Mutating an antibody Fv against a bacterial four helix bundle protein

Target sequence: MSEVERLLVKSFDFSVRITELIKYLERENKSFPLSGRLLECAAGIGVCMKQAASAGSMSFETNQKALSYASEAEYLLELMEKTEYLTEKQSRPILGDCRGLMSAIAALNIKQKGKD

Starting Fv: VH: DVQLQESGPSLVKPSQTLSLTCSVTGDSITNHRWSWIRKFPGNRLEYMGYVNYWGETKYNPSLKSRISITRDTSKNQYYLDLNSVTTEDTATYYCANNNGVYWGQGTLVTVSA VL: DIVLTQSPATLSVTPGNSVSLSCRASQSVSFLLHWYQQKSHESPRLLIKAAFSRESGIPSRFSGSGSGTDFTLSINSVETEDFGMYFCQQSFRSPYTFGGGTKLEIK

Here is the predicted structure of the unmutated complex.
């Protein structure tokens, strides 16, 4: 449970970072067409963590949903780098956060997966 | 191993500009949001402002337009400029990352004639 | 500005006993309330982030709870190294603000 709570905080921070990125790109007249979807994916990770914290446990379904959001967010960030909405220097720390979340969420679910 | 070190004058005259540098080692300054926080005599802490990942700033309105926070990514440093200081600006000044995990040691700045 | 009111201002405790420190916000700060310890001649040390998340390296005798406007830092079995100042800080609304602090001292 303390790890799920820690991930709730980390995922909220990630959502804030994505929000700030989108606002930055708008200010630079470089709005990415899928910015809304990227934000939905980032927030989706946090919502899954909040659901698990409220339930007192992480279900396999909620864990897989969080991993799906993180994977899609990673894809979109890589696309932004490749299509030059972000430079490699700009995208690297954001991708690091995303991948760190994905890895930690995957590690959290090992016991639930072994139940079956 | 992120480390922060404040540097600058310990004594500033009223009406002058207080200028401080925070030198960061162990990570790139573009990987964090960076803050300035000060502690007045009497244990009152004030959050002065921060600069985000993109170089954009947010300042405490109590400092009005007197405050400027900037960074130099090539030197891995960020800066505080506080204009038109008075004796009320005497405080220990800290640099910190915005989430509060890393702090400098603090530097006492006295404003007096 | 969101005012954070910490109580009590001073808390005297015998080592081994447990204490609770209160932080009350003038308006909701959601869960974005953080707790710091500051000992004499040291920089602030983050104890609890986001009301309940204990930072790495912080002893398990420290815990945080609350949301909205009422927050508590609990210290189970206070140790001599725990004496010093404790501050709450909110990061929900700019400008970020600190509470006035609680001094934890030996009884």
């Amino acid at each position: 449970m303390s790890e799920v709570e820690r991930l709730l905080v980390k995922s909220f921070d990630f959502s804030v970072r994505i929000t700030e990125l989108i606002k930055y790109l708008e200010r630079e007249n470089k709005s990415f067409p899928l910015s809304g979807r990227l934000l939905e994916c980032a927030a989706g990770i946090g919502v899954c963590m909040k659901q698990a914290a409220s339930a007192g446990s992480m279900s396999f379904e909620t864990n897989q949903k969080a991993l799906s959001y993180a994977s899609e967010a990673e894809y979109l960030l890589e696309l932004m780098e490749k299509t030059e909405y972000l430079t490699e220097k700009q995208s690297r720390p954001i991708l690091g956060d995303c991948r760190g979340l994905m890895s930690a969420i995957a590690a959290l679910n090992i016991k639930q997966k072994g139940k079956d | 191993d992120v480390q922060l070190q404040e540097s600058g004058p310990s004594l500033v005259k009223p009406s002058q500009t207080l200028s401080l540098t925070c030198s960061v080692t162990g990570d790139s300054i573009t990987n964090h949001r960076w803050s300035w926080i000060r502690k007045f005599p009497g244990n009152r802490l004030e959050y002065m402002g921060y600069v985000n990942y993109w170089g954009e700033t947010k300042y405490n309105p109590s400092l009005k337009s007197r405050i400027s926070i900037t960074r130099d990514t090539s030197k891995n440093q960020y800066y505080l400029d506080l204009n038109s200081v008075t004796t009320e600006d005497t405080a220990t000044y800290y640099c910190a990352n915005n989430n509060g995990v890393y702090w400098g040691q603090g530097t006492l700045v006295t404003v007096s004639a | 500005d969101i005012v954070l009111t910490q109580s009590p201002a001073t808390l005297s405790v015998t080592p081994g006993n447990s204490v609770s420190l209160s932080c009350r916000a003038s308006q909701s700060v959601s869960f974005l309330l953080h707790w710091y310890q500051q000992k004499s001649h040291e920089s602030p040390r983050l104890l609890i982030k986001a009301a309940f998340s204990r930072e790495s390296g912080i002893p398990s005798r420290f815990s945080g709870s609350g949301s909205g406007t009422d927050f508590t830092l609990s210290i189970n079995s206070v140790e001599t190294e725990d004496f010093g100042m404790y501050f709450c800080q909110q990061s929900f609304r700019s400008p970020y603000t600190f509470g006035g602090g609680t001094k934890l001292e030996i009884k």

The site is mostly helical. The heavy chain (HC) meets target Arg17, Glu20, Leu21, Tyr24, Arg27, Gln90 and Ile94, while the light chain (LC) covers target Glu5, Arg6, Val9 and Phe12. Antibody residues are marked HC or LC and numbered sequentially along each chain; unmarked residues belong to the target. All structures and binding outcomes here are computed, and none is measured experimentally. Each trial mutates the parent, the best design so far.

Trial 1. HC Tyr53His is predicted to bind worse. The parent's tyrosine, in CDR-H2, packs against Arg17. The histidine variant has no reliable pose, so its contacts cannot explain the loss.

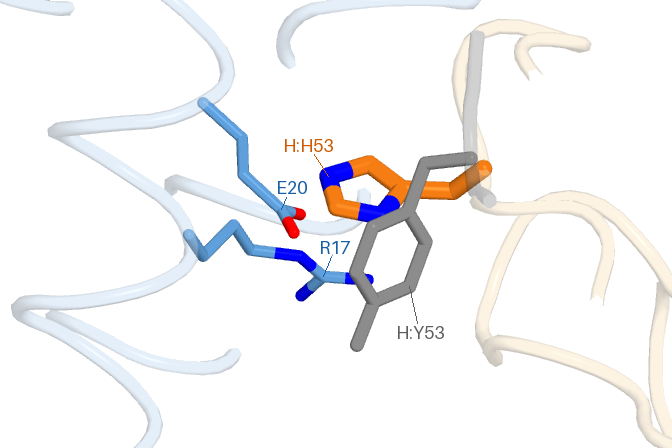
HC Tyr53His near Arg17 and Glu20, with the old side chain gray, the new one orange and target residues blue. The close-ups each come from a single predicted structure, whose polar contacts are dashed; the description keeps to bonds found in a majority of the models.

Trial 2. HC Tyr53Ser is predicted to bind better and becomes the parent. Serine only grazes Arg17, but HC Asn31 gains hydrogen bonds to that arginine, and LC Lys49 forms a salt bridge with Asp13. A small side chain may let neighboring residues settle closer.

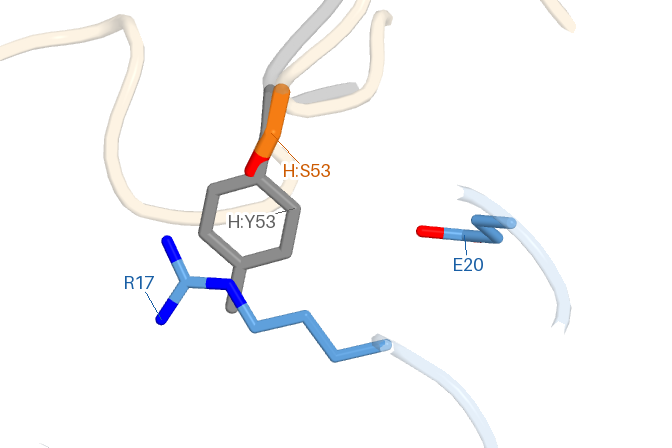
HC Tyr53Ser near Arg17 and Glu20.

Trial 3. Predicted binding worsens with LC Phe52Tyr. The CDR-L2 phenylalanine rests against Glu5. Tyrosine adds only a hydroxyl, but its complex is too uncertain to show why that matters.

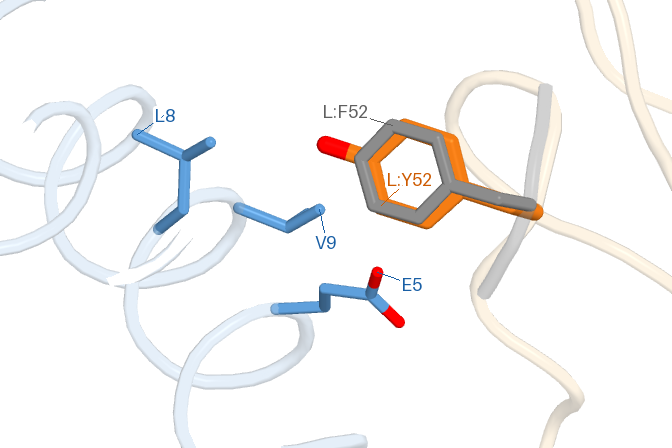
LC Phe52Tyr near Glu5, Leu8 and Val9.

Trial 4. HC Ser28Asp/Asn52Asp/Trp54Phe is predicted to bind better, and all three mutations are kept. HC Asp28 brushes Lys89, where serine had no lasting contact, and HC Thr30 now packs there too. HC Asp52 brings a like charge close to Glu20. HC Phe54 retains tryptophan's packing on Glu20, Leu21, Tyr24, Gln90 and Ile94, but not its Leu86 contact or backbone hydrogen bond to Arg27. HC Asn31 also loses a hydrogen bond to Arg17. The gain cannot be assigned to any one mutation.

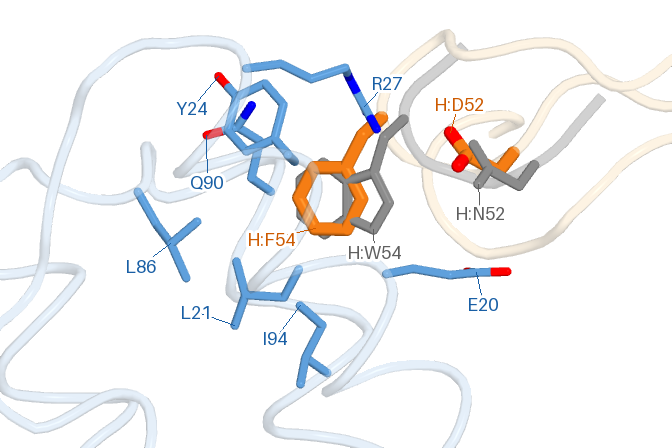
HC Trp54Phe/Asn52Asp near Glu20, Leu21, Tyr24, Arg27, Leu86, Gln90 and Ile94.

Trial 5. HC Asn31Phe, in CDR-H1, is predicted to bind far worse. Phenylalanine keeps the backbone hydrogen bond to Arg17 and the packing on Pro93, and also reaches Arg92. The salt bridge from LC Lys49 to Asp13 disappears, but the contacts do not readily explain so large a drop.

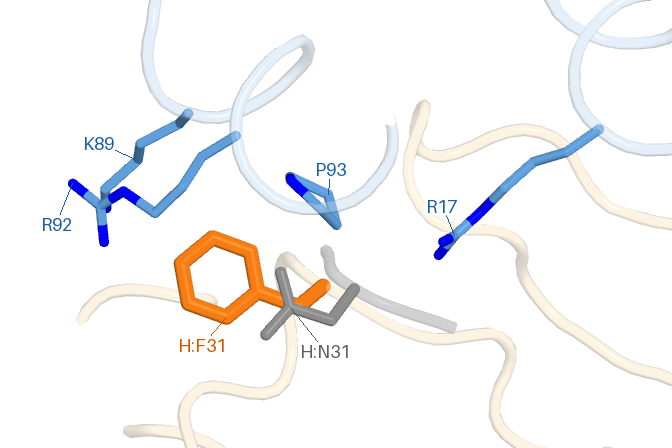
HC Asn31Phe near Arg17, Lys89, Arg92 and Pro93.

Trial 6. With LC Phe52Ile, the Fv is predicted to bind worse. Phenylalanine now spans Glu5 and Val9, whereas isoleucine touches only Glu5. Together with trial 3, this suggests that the position needs a ring's reach without an added hydroxyl.

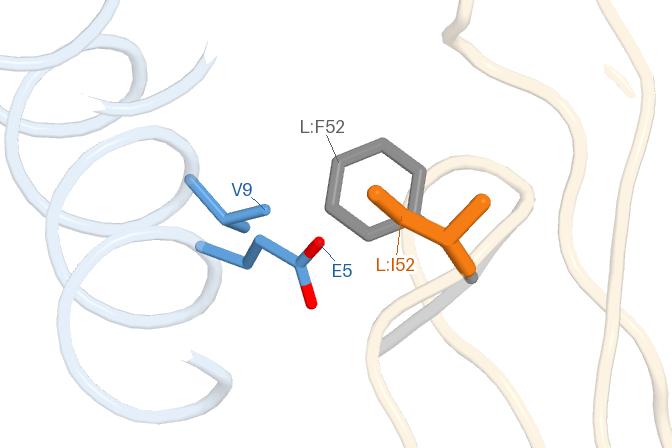
LC Phe52Ile near Glu5 and Val9.

Trial 7. HC Glu56Gly is predicted to bind better and is carried forward. This CDR-H2 glutamate packs on Arg27 and forms a salt bridge with it; glycine scarcely reaches it. HC Asp52 gains packing on Glu20, while HC Phe54 leaves Gln90. Exposed salt bridges often contribute little, and glycine may let the loop adjust.

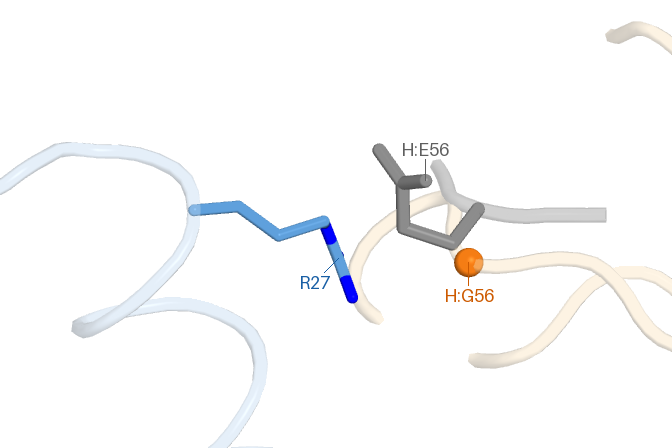
HC Glu56Gly near Arg27.

Trial 8. LC Phe31Gly is predicted to bind far worse. The CDR-L1 ring packs on Phe12, and glycine offers no replacement. LC Ala50 and LC Phe52 also lose Val9, and the Asp13 salt bridge breaks. The ring probably steadies the whole light chain on this hydrophobic patch.

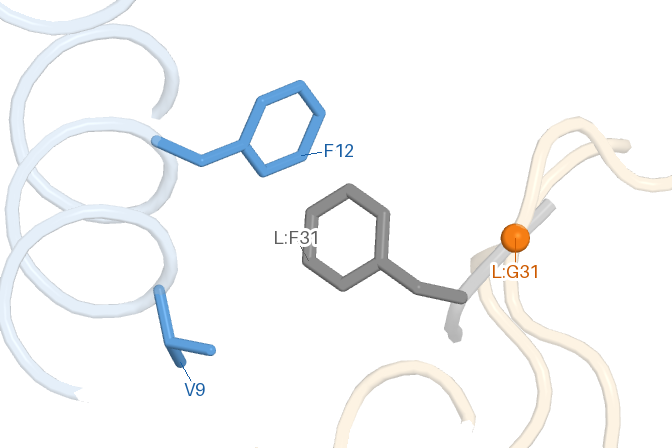
LC Phe31Gly near Val9 and Phe12.

Trial 9. The pair HC Asn31Asp/LC Phe31Leu is predicted to bind worse. Aspartate preserves asparagine's contacts with Arg17 and Pro93, but leucine, although hydrophobic, fails to hold Phe12. That lost packing is the likelier cause, though neither mutation is tested alone.

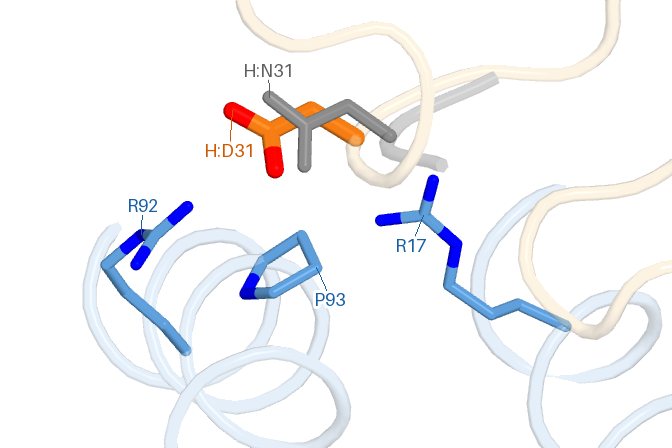
HC Asn31Asp near Arg17, Arg92 and Pro93.

Trial 10. Worse binding is predicted for HC Asn31Glu/His32Met/Asp52Asn. Glutamate keeps the Arg17 and Pro93 contacts and adds a salt bridge to Arg92. Methionine, like histidine, only skims Arg17. Asparagine still packs on Glu20 and removes the like charge. These changes look favorable or neutral, so the contacts leave the result unexplained.

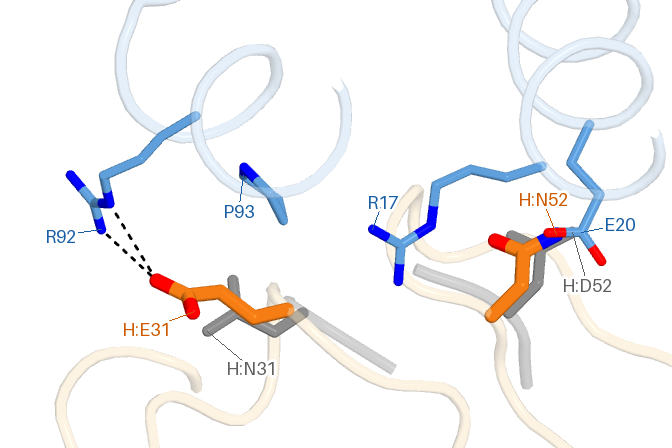
HC Asn31Glu/Asp52Asn near Arg17, Glu20, Arg92 and Pro93.

Trial 11. HC Asn31Phe/LC Ser53Trp is predicted to bind better and becomes the parent. HC Phe31 again adds packing on Arg92. In CDR-L2, serine barely reaches Arg6 and Val9, whereas tryptophan lies against both and Lys10. LC Phe31 gains Val9, LC Phe52 gains Arg6, and HC Phe54 regains Gln90, while LC Lys49 loses Val9 and Asp13. Since HC Asn31Phe alone fared badly in an earlier parent, tryptophan probably drives the gain, its broad ring covering valine and the aliphatic stems of the basic residues.

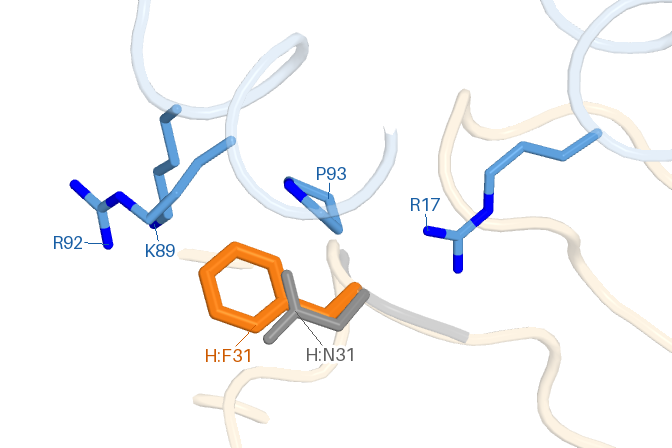
HC Asn31Phe near Arg17, Lys89, Arg92 and Pro93.

Trial 12. HC Arg33Gly, in CDR-H1, is predicted to bind better and is retained. The salt bridge to Glu20 goes, and glycine makes no stable contact. HC Phe31 replaces HC Thr30 against Lys89. Removing the long arginine may let the loop seat better, although the contacts do not establish this.

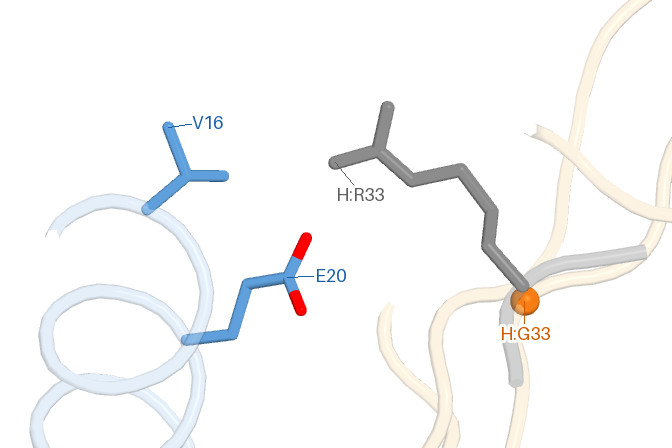
HC Arg33Gly near Val16 and Glu20.

Trial 13. Predicted binding is far worse for HC Phe54His. The parent's phenylalanine packs on Glu20, Leu21, Tyr24, Gln90 and Ile94, and its backbone hydrogen bonds to Arg27. The variant has no dependable pose, but a smaller, polar ring plausibly suits this largely hydrophobic surface less than phenylalanine or tryptophan does.

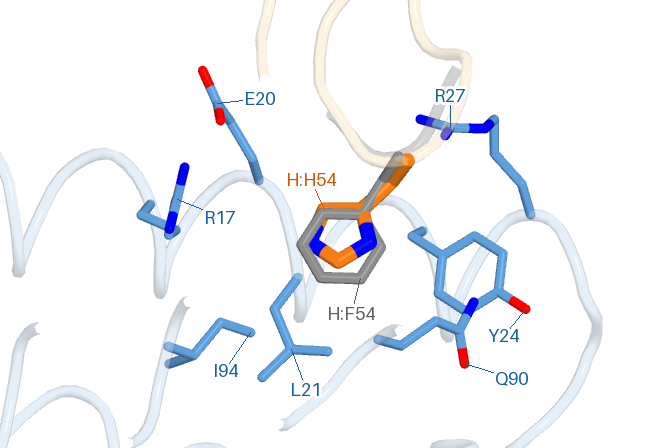
HC Phe54His, overlaid on the parent's pose, near Arg17, Glu20, Leu21, Tyr24, Arg27, Gln90 and Ile94.

Trial 14. HC Phe31Asp/Gly55Glu is predicted to bind worse. Aspartate keeps Arg17 and Pro93 but gives up packing on Lys89 and Arg92. Glutamate, like the glycine it replaces, hardly contacts Arg27. The Asp13 salt bridge returns without offsetting the loss, which could stem from reduced packing or a stiffer CDR-H2.

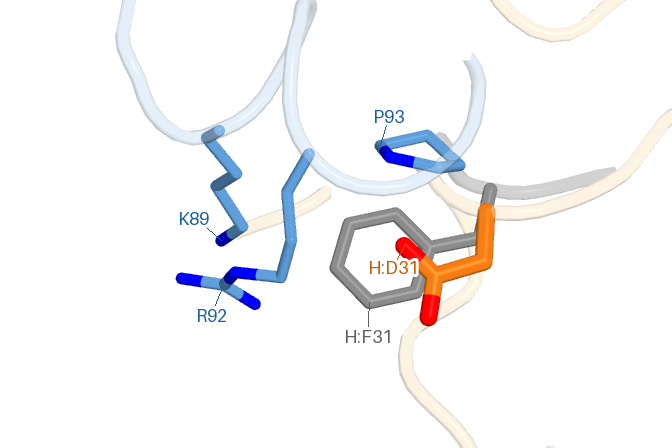
HC Phe31Asp near Lys89, Arg92 and Pro93.

Trial 15. HC Asp28Ala is predicted to bind far worse. In this parent, the CDR-H1 aspartate packs on Lys89 and forms a salt bridge with it. Alanine does neither, and HC Phe31 also loses Lys89, although the Asp13 bridge reappears. The aspartate seems to hold the lysine where the ring can meet it.

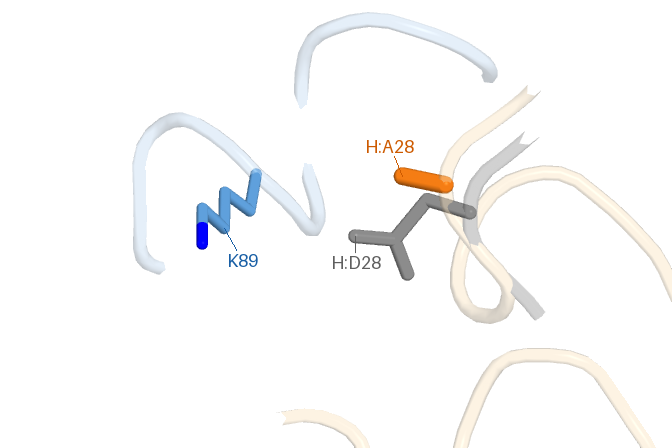
HC Asp28Ala near Lys89.

The best design is the product of trial 12, carrying HC Ser28Asp/Asn31Phe/Arg33Gly/Asn52Asp/Tyr53Ser/Trp54Phe/Glu56Gly and LC Ser53Trp. It is predicted to bind far better than the starting Fv, with a confidently modelled interface.

Final Fv: VH: DVQLQESGPSLVKPSQTLSLTCSVTGDDITFHGWSWIRKFPGNRLEYMGYVDSFGGTKYNPSLKSRISITRDTSKNQYYLDLNSVTTEDTATYYCANNNGVYWGQGTLVTVSA VL: DIVLTQSPATLSVTPGNSVSLSCRASQSVSFLLHWYQQKSHESPRLLIKAAFWRESGIPSRFSGSGSGTDFTLSINSVETEDFGMYFCQQSFRSPYTFGGGTKLEIK

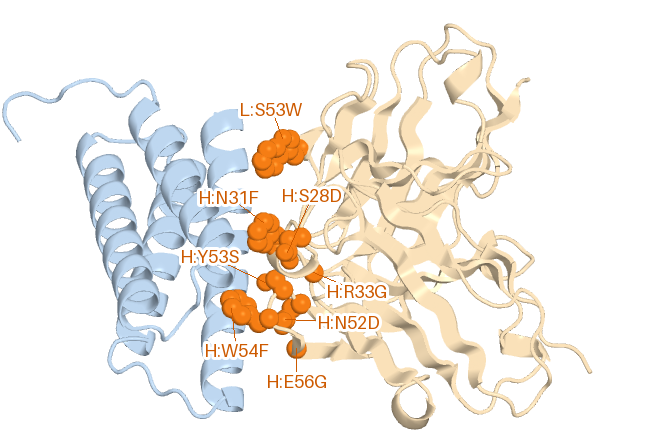
The final complex, with the target pale blue, the Fv pale orange and side chains that differ from the start as orange spheres.

For this target, the predictions favor aromatic packing from both chains. HC Phe54 covers Leu21, Tyr24 and Ile94. LC Phe31 and LC Leu32 meet Phe12, while LC Phe52 and LC Trp53 cover the helix around Val9, helped by LC Ala50. HC position 31 supplies a backbone hydrogen bond to Arg17, but phenylalanine there is favored only in combination with other mutations.

The charge pair with the clearest support joins HC Asp28 to Lys89. Small residues are preferred at HC positions 33, 53 and 56, even at the cost of salt bridges to Glu20 and Arg27, and the bridge to Asp13 appears dispensable. The predictions argue against histidine at HC 53 or 54, tyrosine or isoleucine at LC 52, and removing either the ring at LC 31 or the acid at HC 28.